Side-chain replacements in a minibinder against an EthD family reductase

The target was an EthD family reductase from Chitinophaga: MKTTLSLVLLSIGFLFSCQQQPPAVSSNSSVSVNSSDSTDSPVTRKGMIKVTILYPYSEGKHFDMHYYEHTHMPLVATLMGDSLKAVKIDKGIASGRPGEPLPFAAIGYLYFERLSAYENALAPYADTIRKDIAKYTDIIPVIQVSEVLQ

The starting design was a helical minibinder of 80 residues: MEEDLEEFVQYLMRRVRNRRLPPEERALFRRILALAVEIENSASSPEERAALRRLGRALRRGRRRPEEVEEALRRLLRRR

Predicted complex (target, then binder):
């Protein structure tokens, strides 16, 4: 009832229904001595919460990758603060099945230590972040919260 | 105008991410950032955009304290 805010809530409510604060990826700076040669990152630790934001590809819709990469996601990371442990951004380039259309224009990933870290960090800024989506796309994102298993 | 706003947002993000600043100061800049973005993203009037530009320049140049800028931005939102 209180959280059933319309279609706008579709992206915000789904994105924001799971709040948890992950550890800082940069806080594992003990790896920095060899981190450039090592491909392993604490961001892949079992038990963390991963929020995946998928933007389905659709002919006729637009996605401004430059704004997403250089403004929107940095803004999200800044507002989430230390609770957000890692951010990843992928540009869709092809379907993994030959001859099929591209499934997603872009995919974003946010990593948190726990669900509550995500929820608490997001709550004050959910509306602000939601309204910023229109700056770079008219795609309605699909948002999934997952537990990292490996 | 958009350039001035972009510079303001980028400045604020740099302040929030600056670990040399005390946590309470970083939190203050985070609140200012959220307010500035909210004003911009909610169909701001020319007057509101001009106020954002002036406050942004004043803050970046050290002519106004961050607390004063936060209050000014909150006042802009309350008038809506």
């Amino acid at each position: 009832m209180k959280t059933t805010l319309s279609l706008v809530l579709l992206s915000i409510g789904f994105l924001f229904s799971c709040q948890q604060q992950p550890p800082a990826v940069s806080s594992n700076s003990s790896v920095s001595v060899n981190s450039s040669d090592s491909t392993d990152s604490p961001v892949t630790r079992k038990g963390m919460i991963k929020v995946t934001i998928l933007y389905p590809y659709s002919e006729g819709k637009h996605f401004d990758m430059h704004y997403y990469e250089h403004t929107h996601m940095p803004l999200v990371a800044t507002l989430m603060g230390d609770s957000l442990k890692a951010v990843k951004i992928d540009k869709g380039i092809a379907s993994g099945r030959p001859g099929e259309p591209l499934p997603f224009a872009a995919i974003g990933y946010l990593y948190f230590e726990r669900l509550s870290a995500y929820e608490n960090a997001l709550a004050p800024y959910a509306d602000t972040i939601r309204k910023d989506i229109a700056k770079y796309t008219d795609i309605i994102p699909v948002i999934q919260v997952s537990e990292v298993l490996q | 105008m958009e350039e001035d706003l972009e510079e303001f947002v980028q400045y604020l993000m740099r302040r929030v991410r600056n670990r040399r600043l005390p946590p309470e100061e970083r939190a203050l800049f985070r609140r200012i950032l959220a307010l500035a973005v909210e004003i911009e993203n909610s169909a701001s009037s020319p007057e509101e955009r001009a106020a954002l530009r002036r406050l942004g320049r004043a803050l970046r140049r050290g002519r106004r304290r961050p607390e004063e800028v936060e209050e000014a931005l909150r006042r802009l939102l309350r008038r809506r």

The binder lay with its first two helices against a mostly helical face of the target. Its Met13, Val16, Leu33, Ala34 and Val37 covered a patch formed by target Pro74, Leu75, Thr78, Leu79, Tyr125 and Thr128. Around this patch, binder Arg19, Glu38 and Glu40 formed salt bridges with target Asp82, Lys131 and Lys135, respectively, while binder Arg30 and Asn41 supplied hydrogen bonds. No binder was made or assayed, so all structures and outcomes here are computed predictions.

1. The first candidate changed alanine 34 to leucine and glutamate 38 to leucine. The alanine had rested on target Tyr125, and the glutamate had bonded to target Thr128 and Lys131 near the like charge of Asp127. The variant was predicted to bind far less tightly than the starting design. It had no reliable placement on the target. Crowding at position 34 or lost polar bonds at 38 could each have been responsible.

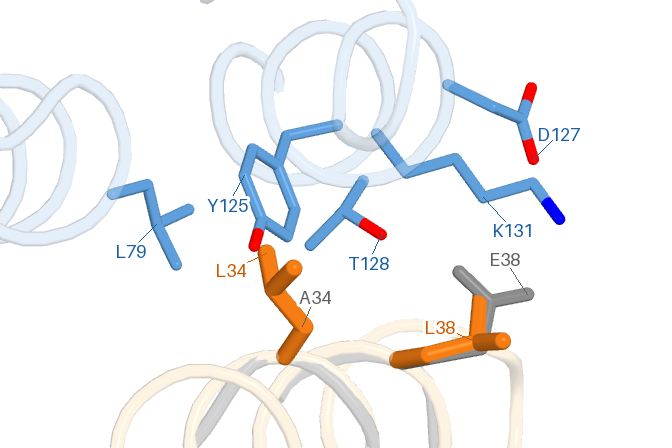
Alanine 34 to leucine and glutamate 38 to leucine, laid onto the earlier pose near target Tyr125, Thr128 and Lys131, with old side chains gray, new ones orange and target residues blue. Here and below, any dashes link polar atoms that lie close in one sampled model; the text follows the consensus of the predictions, so the two can differ.

2. Valine 16, which lay against target Thr78 from the first helix, was changed to histidine. After this replacement, the binder was predicted to bind more loosely. No dependable pose emerged, perhaps because a large polar ring fitted poorly where the compact valine had been.

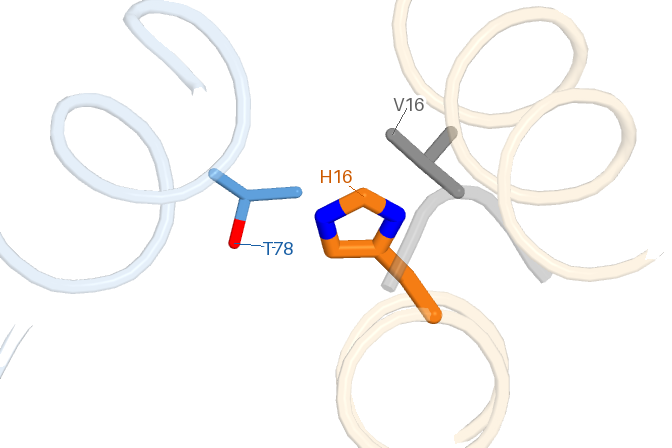
Valine 16 to histidine, beside target Thr78.

3. The same contact with target Thr78 was varied by changing valine 16 to isoleucine. The result was modelled as a poorer binder than the starting design. Its placement was again uncertain. Isoleucine kept the hydrophobic, branched character and added only one carbon, which suggested that room here was limited.

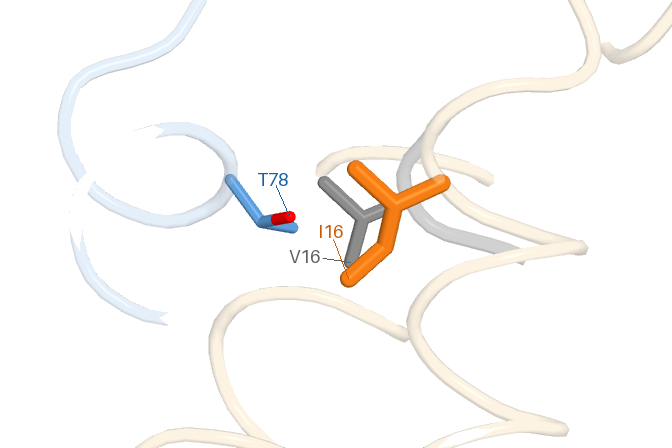
Valine 16 to isoleucine, beside target Thr78.

4. Next came valine 16 to threonine, again opposite target Thr78. This variant was expected to bind about as well as the starting design, and it was not kept. The new side chain preserved the packing. Threonine is polar but shaped much like valine, so size appeared to matter more here than hydrophobicity.

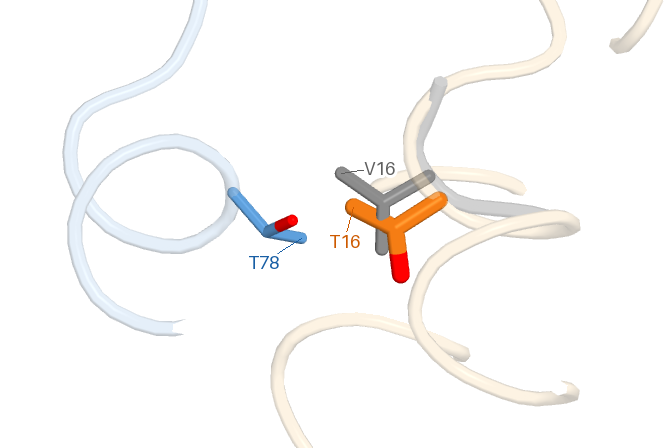
Valine 16 to threonine, beside target Thr78.

5. Arginine 80, the binder's last residue, had no lasting contact with the target and was changed to glutamine. Afterward the binder was predicted to bind about as before, and the starting design stayed in place. Glutamine also made no stable contact, consistent with a terminus that contributed little, although binder Met13 lost its packing on target Leu75.

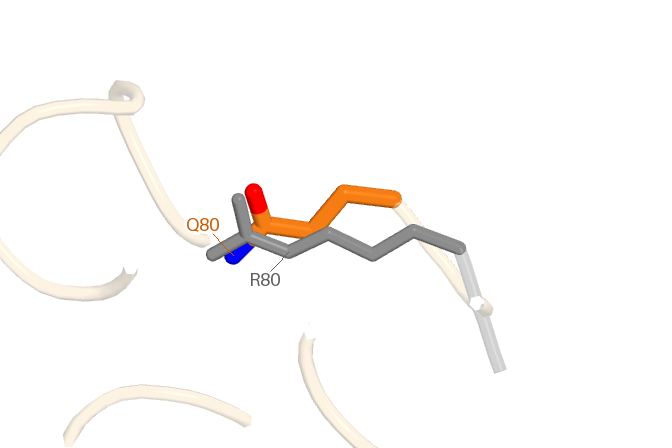
Arginine 80 to glutamine, with no target residue near enough to draw.

6. Glutamine 10 in the first helix, which only grazed target His70, was changed to histidine. This was predicted to be a better binder, and it became the best design so far. Binder His10 packed against target Thr71 and hydrogen-bonded to it. Binder Glu6 gained a bond to the same threonine, while binder Arg19 lost its salt bridge with target Asp82. The rigid ring probably offered the threonine a better-positioned partner than flexible glutamine had.

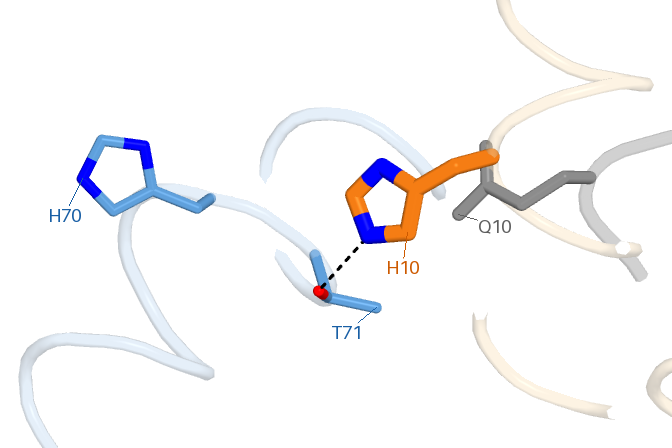
Glutamine 10 to histidine, with target His70 and Thr71.

7. With His10 carried forward, arginine 19, a loop residue now without a steady target partner, was changed to isoleucine. The variant was predicted to bind far less tightly than the best design so far. Isoleucine found no partner either, so the contacts did not explain the drop.

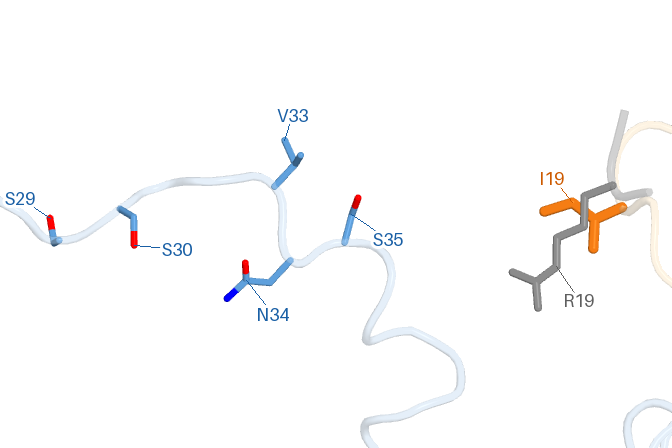
Arginine 19 to isoleucine, with target Ser29, Ser30, Val33, Asn34 and Ser35.

8. This candidate combined arginine 30 to glutamine with glutamate 38 to arginine. Arg30 had hydrogen-bonded to the backbone of target Leu79, and Glu38 to target Thr128, close to Asp127. After these replacements, the binder was expected to bind much more loosely. Gln30 bonded to the backbone of target Thr78, and Arg38 leaned on target Tyr125. The pose shifted, and despite some new contacts, binder Glu6 and His10 lost their bonds to target Thr71 and binder Val16 left target Thr78. That rearrangement probably outweighed any relief of charge repulsion.

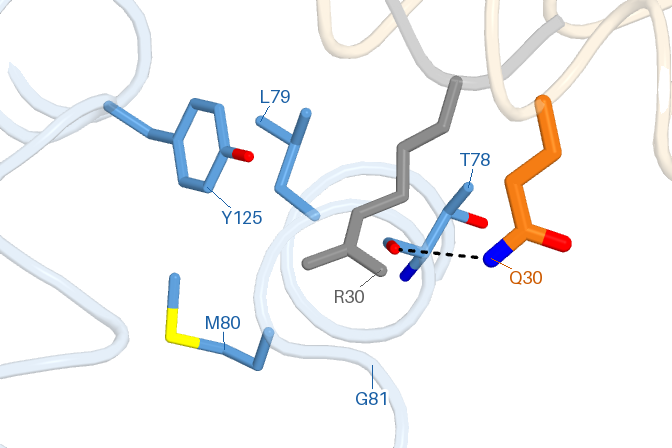
Arginine 30 to glutamine, near target Thr78, Leu79 and Tyr125.

9. Three replacements came together: arginine 17 to glutamine, proline 22 to serine and glutamate 40 to isoleucine. The arginine had brushed target Pro74, Ala77 and Thr78, the loop proline had no regular contact, and the glutamate had paired with target Lys135. The combination was modelled as a poorer binder than the best design so far. Gln17 hydrogen-bonded to target Thr78, but Ile40 scarcely reached the lysine, and binder Glu38 lost its bond to target Thr128. Ser22 stayed off the interface. Lost polar bonds or a more flexible loop may have contributed, but no single cause could be isolated.

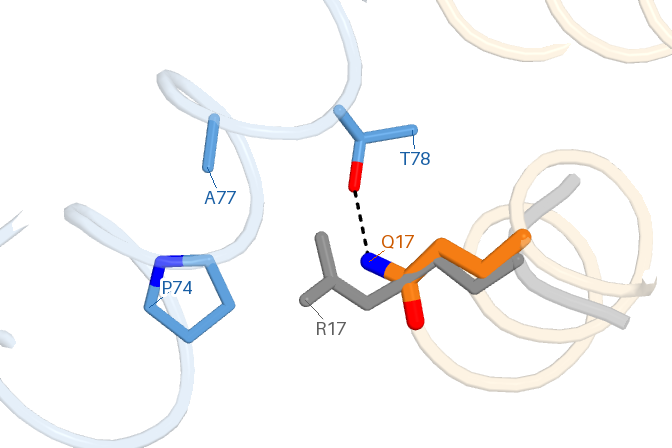
Arginine 17 to glutamine, near target Pro74, Ala77 and Thr78.

10. Asparagine 41, which packed against target Lys131 and Asp132 and hydrogen-bonded to the latter, was changed to aspartate. The variant was expected to bind less tightly than the best design so far. Asp41 formed a salt bridge with target Lys131 but gave up the bond to target Asp132. An amide can donate a hydrogen bond to a carboxylate, whereas a second carboxylate repels it, and the new bridge apparently did not compensate.

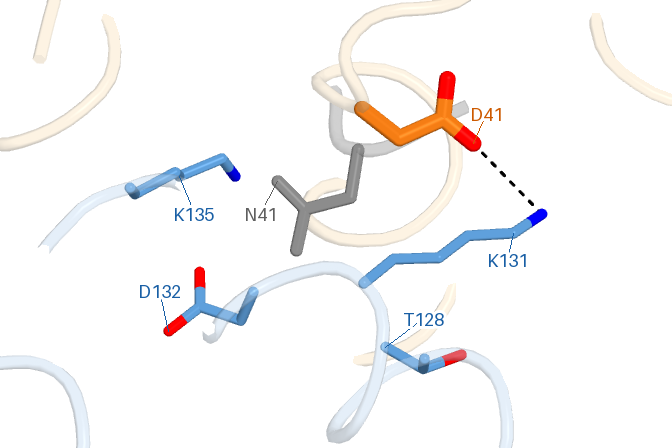
Asparagine 41 to aspartate, among target Thr128, Lys131, Asp132 and Lys135.

11. The next candidate changed glutamate 6 to isoleucine, alanine 34 to valine and arginine 75 to glutamate. Glu6 had bonded to target Thr71, Ala34 had rested on target Tyr125, and binder Arg75 in the fourth helix had no steady contact. After these replacements, the binder was predicted to bind more tightly, and all three were carried forward. Ile6 lightly touched target Tyr67 and Thr71, Val34 stayed on target Tyr125, and Glu75 remained uninvolved. Binder Arg19 regained its bridge with target Asp82, and binder Glu38 no longer sat close to target Asp127, although binder Leu33 lost some packing. Valine may have fitted the tyrosine more snugly, but the gain belonged to the set.

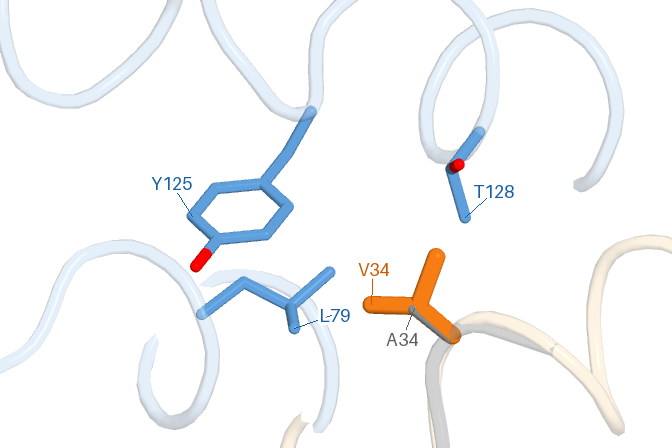
Alanine 34 to valine near target Leu79, Tyr125 and Thr128, with the old binder laid onto the new pose.

12. In the second helix, valine 34 was changed to methionine, valine 37 to proline and asparagine 41 to aspartate. Val34 had touched target Tyr125, Val37 had packed on target Leu75 and Thr128, and Asn41 had bonded to target Asp132 between Lys131 and Lys135. This was computed to be a far poorer binder than the best design so far. Met34 kept the tyrosine contact, but Pro37 only skimmed the target and Asp41 had no stable partner. Proline lacks the backbone hydrogen that a helix uses for bonding, so distortion plausibly added to the cost already seen with aspartate.

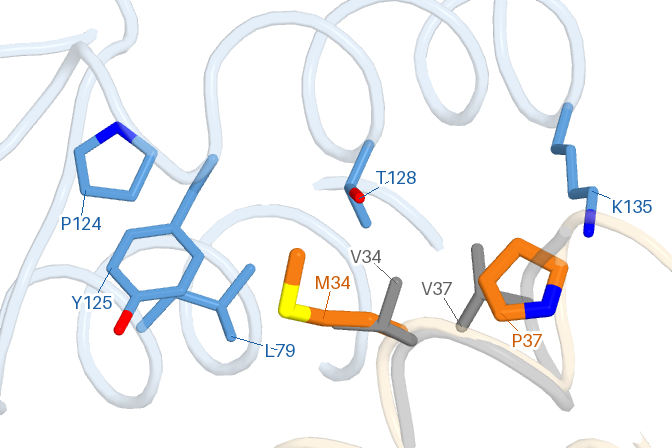
Valine 34 to methionine and valine 37 to proline near target Tyr125, Thr128 and Lys135, with the old binder laid onto the new pose.

13. Arginine 19 to leucine was paired with glutamate 40 to aspartate. The old residues had formed salt bridges with target Asp82 and Lys135, respectively. The variant was predicted to bind about as well as the best design so far, and it was not retained. The shorter Asp40 still reached its lysine, while Leu19 made no lasting contact and binder Asn41 lost its bond to target Asp132. Neither that bond nor the Arg19 bridge therefore seemed indispensable in this setting.

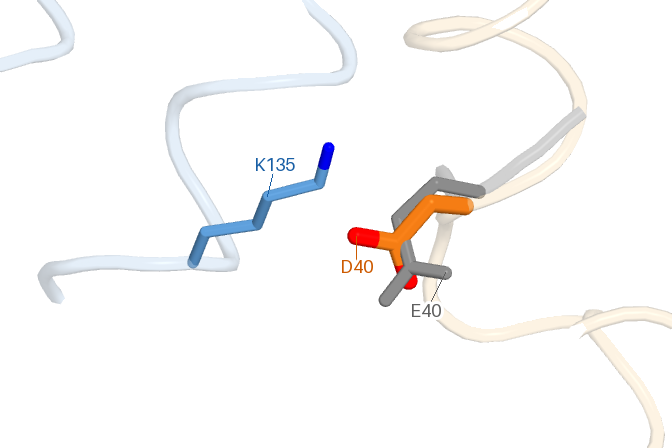
Glutamate 40 to aspartate, beside target Lys135.

14. Leucine 33, which lay on target Leu75, was changed to phenylalanine, and asparagine 41, bonded to target Asp132, to glutamine. With both replacements, the binder was expected to bind more loosely. Phe33 spread across target Leu75, Thr78 and Leu79, and Gln41 bonded to the backbone of target Thr128. Binder Arg30 gained backbone bonds, but binder Val37 lost its packing on target Leu75 and Thr128. The two larger side chains may have propped the valine between them away from the surface.

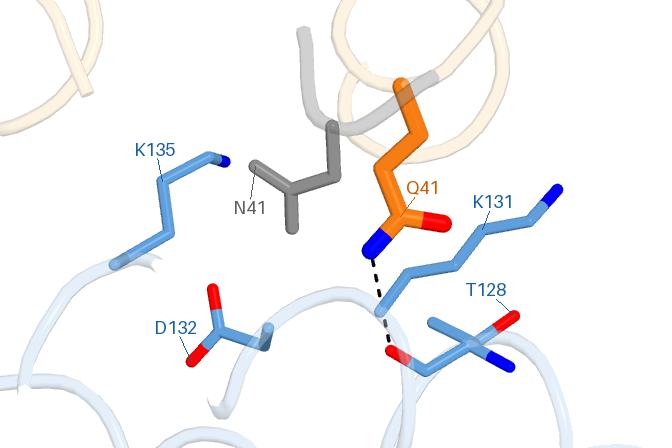
Asparagine 41 to glutamine, among target Thr128, Lys131, Asp132 and Lys135.

15. This candidate changed histidine 10 to phenylalanine, methionine 13 to threonine and valine 34 to isoleucine. The histidine had bonded to target Thr71 and the backbone of target His70, the methionine had covered target Pro74, Leu75 and Thr78, and the valine had met target Tyr125. The result was predicted to be a much poorer binder than the best design so far. No trustworthy pose was found. Phenylalanine cannot make histidine's hydrogen bonds and threonine lacks methionine's reach, so the first helix may have lost its hold, though the effects were not separated.

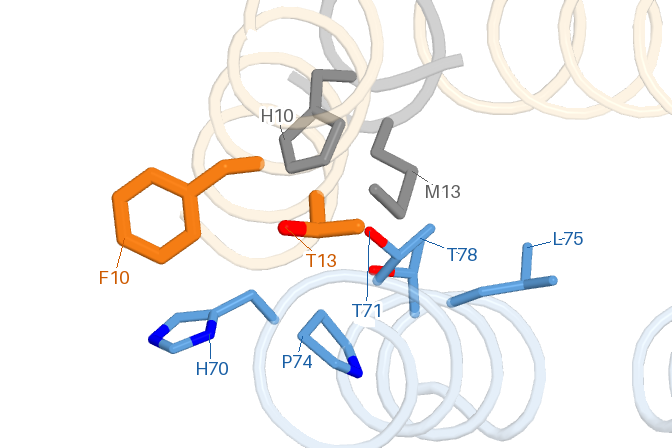
Methionine 13 to threonine and histidine 10 to phenylalanine, with target His70, Thr71, Pro74, Leu75 and Thr78.

16. Arginine 17 to glutamate, arginine 19 to methionine and leucine 33 to phenylalanine were made together. Arg17 had lightly touched target Pro74, Ala77 and Thr78, Arg19 had paired with target Asp82, and Leu33 had rested on target Leu75. The variant was expected to bind far less tightly than the best design so far. Its position on the target was unresolved. A more negative surface near target Asp82 and extra bulk at binder position 33 were both possible causes.

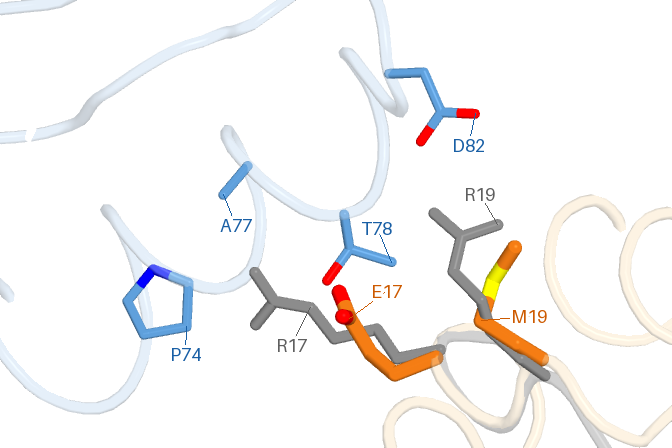
Arginine 17 to glutamate and arginine 19 to methionine, laid onto the earlier pose near target Pro74, Ala77, Thr78 and Asp82.

17. Arginine 30 was changed to lysine and glutamate 40 to isoleucine. The arginine had by then only grazed target Thr78, Leu79 and Tyr125, while the glutamate had formed a salt bridge with target Lys135. After these replacements, the binder was predicted to bind more tightly, and both were kept. Lys30 hydrogen-bonded to the backbone of target Leu79 and packed on that residue and target Tyr125. Ile40 hardly touched target Lys135, and binder Glu38 again approached target Asp127. Lysine's hydrocarbon stem and charged tip may have suited this partly nonpolar site well enough to offset the lost bridge, but neither replacement was tried alone.

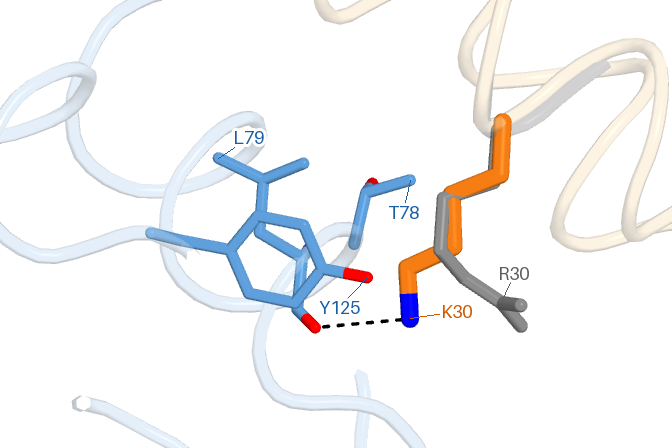
Arginine 30 to lysine, near target Thr78, Leu79 and Tyr125.

Candidate 17 was the best design overall, with this sequence: MEEDLIEFVHYLMRRVRNRRLPPEERALFKRILVLAVEIINSASSPEERAALRRLGRALRRGRRRPEEVEEALRELLRRR

It differed from the start at Ile6, His10, Lys30, Val34, Ile40 and Glu75, and was predicted to bind far more tightly, with a confidently modelled interface. In that complex, binder Ile6 packed on target Tyr67, binder Arg17 lay against target Thr78, and binder Glu2 formed a salt bridge with target Lys135. Like charges remained close where binder Glu38 met target Asp127 and binder Arg49 met target Lys135.

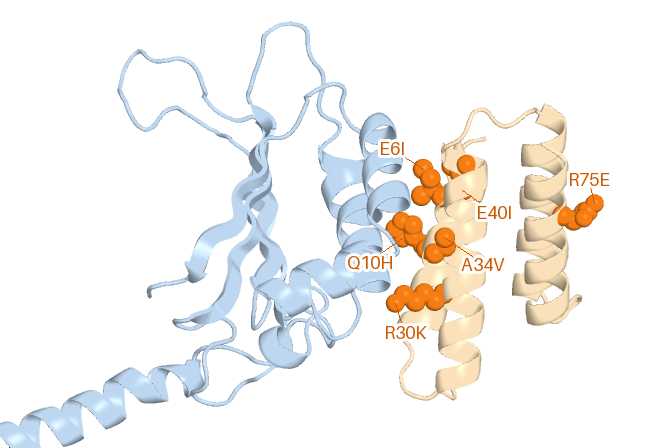
The whole final complex, with the target pale blue, the binder pale orange and side chains that differ from the start shown as orange spheres.

The predictions favored a binder that covered target Pro74, Leu75, Thr78, Tyr125 and Thr128 with moderately sized nonpolar side chains: methionine at 13, leucine at 33 and valines at 16, 34 and 37. At the edges, they favored a hydrogen-bonding histidine at 10 facing target Thr71, the only gain traced to a single replacement, and a short amide at 41 facing target Asp132. Lysine at 30, reaching the backbone of target Leu79, was favored together with isoleucine at 40, and the salt bridges from binder positions 19 and 40 were dispensable in some combinations. The choices to avoid were side chains larger than valine at 16, isoleucine at 19 and aspartate at 41. On the weaker evidence of combined replacements, the predictions also disfavored phenylalanine at 10 or 33, threonine at 13, proline at 37 and the loss of glutamate at 38.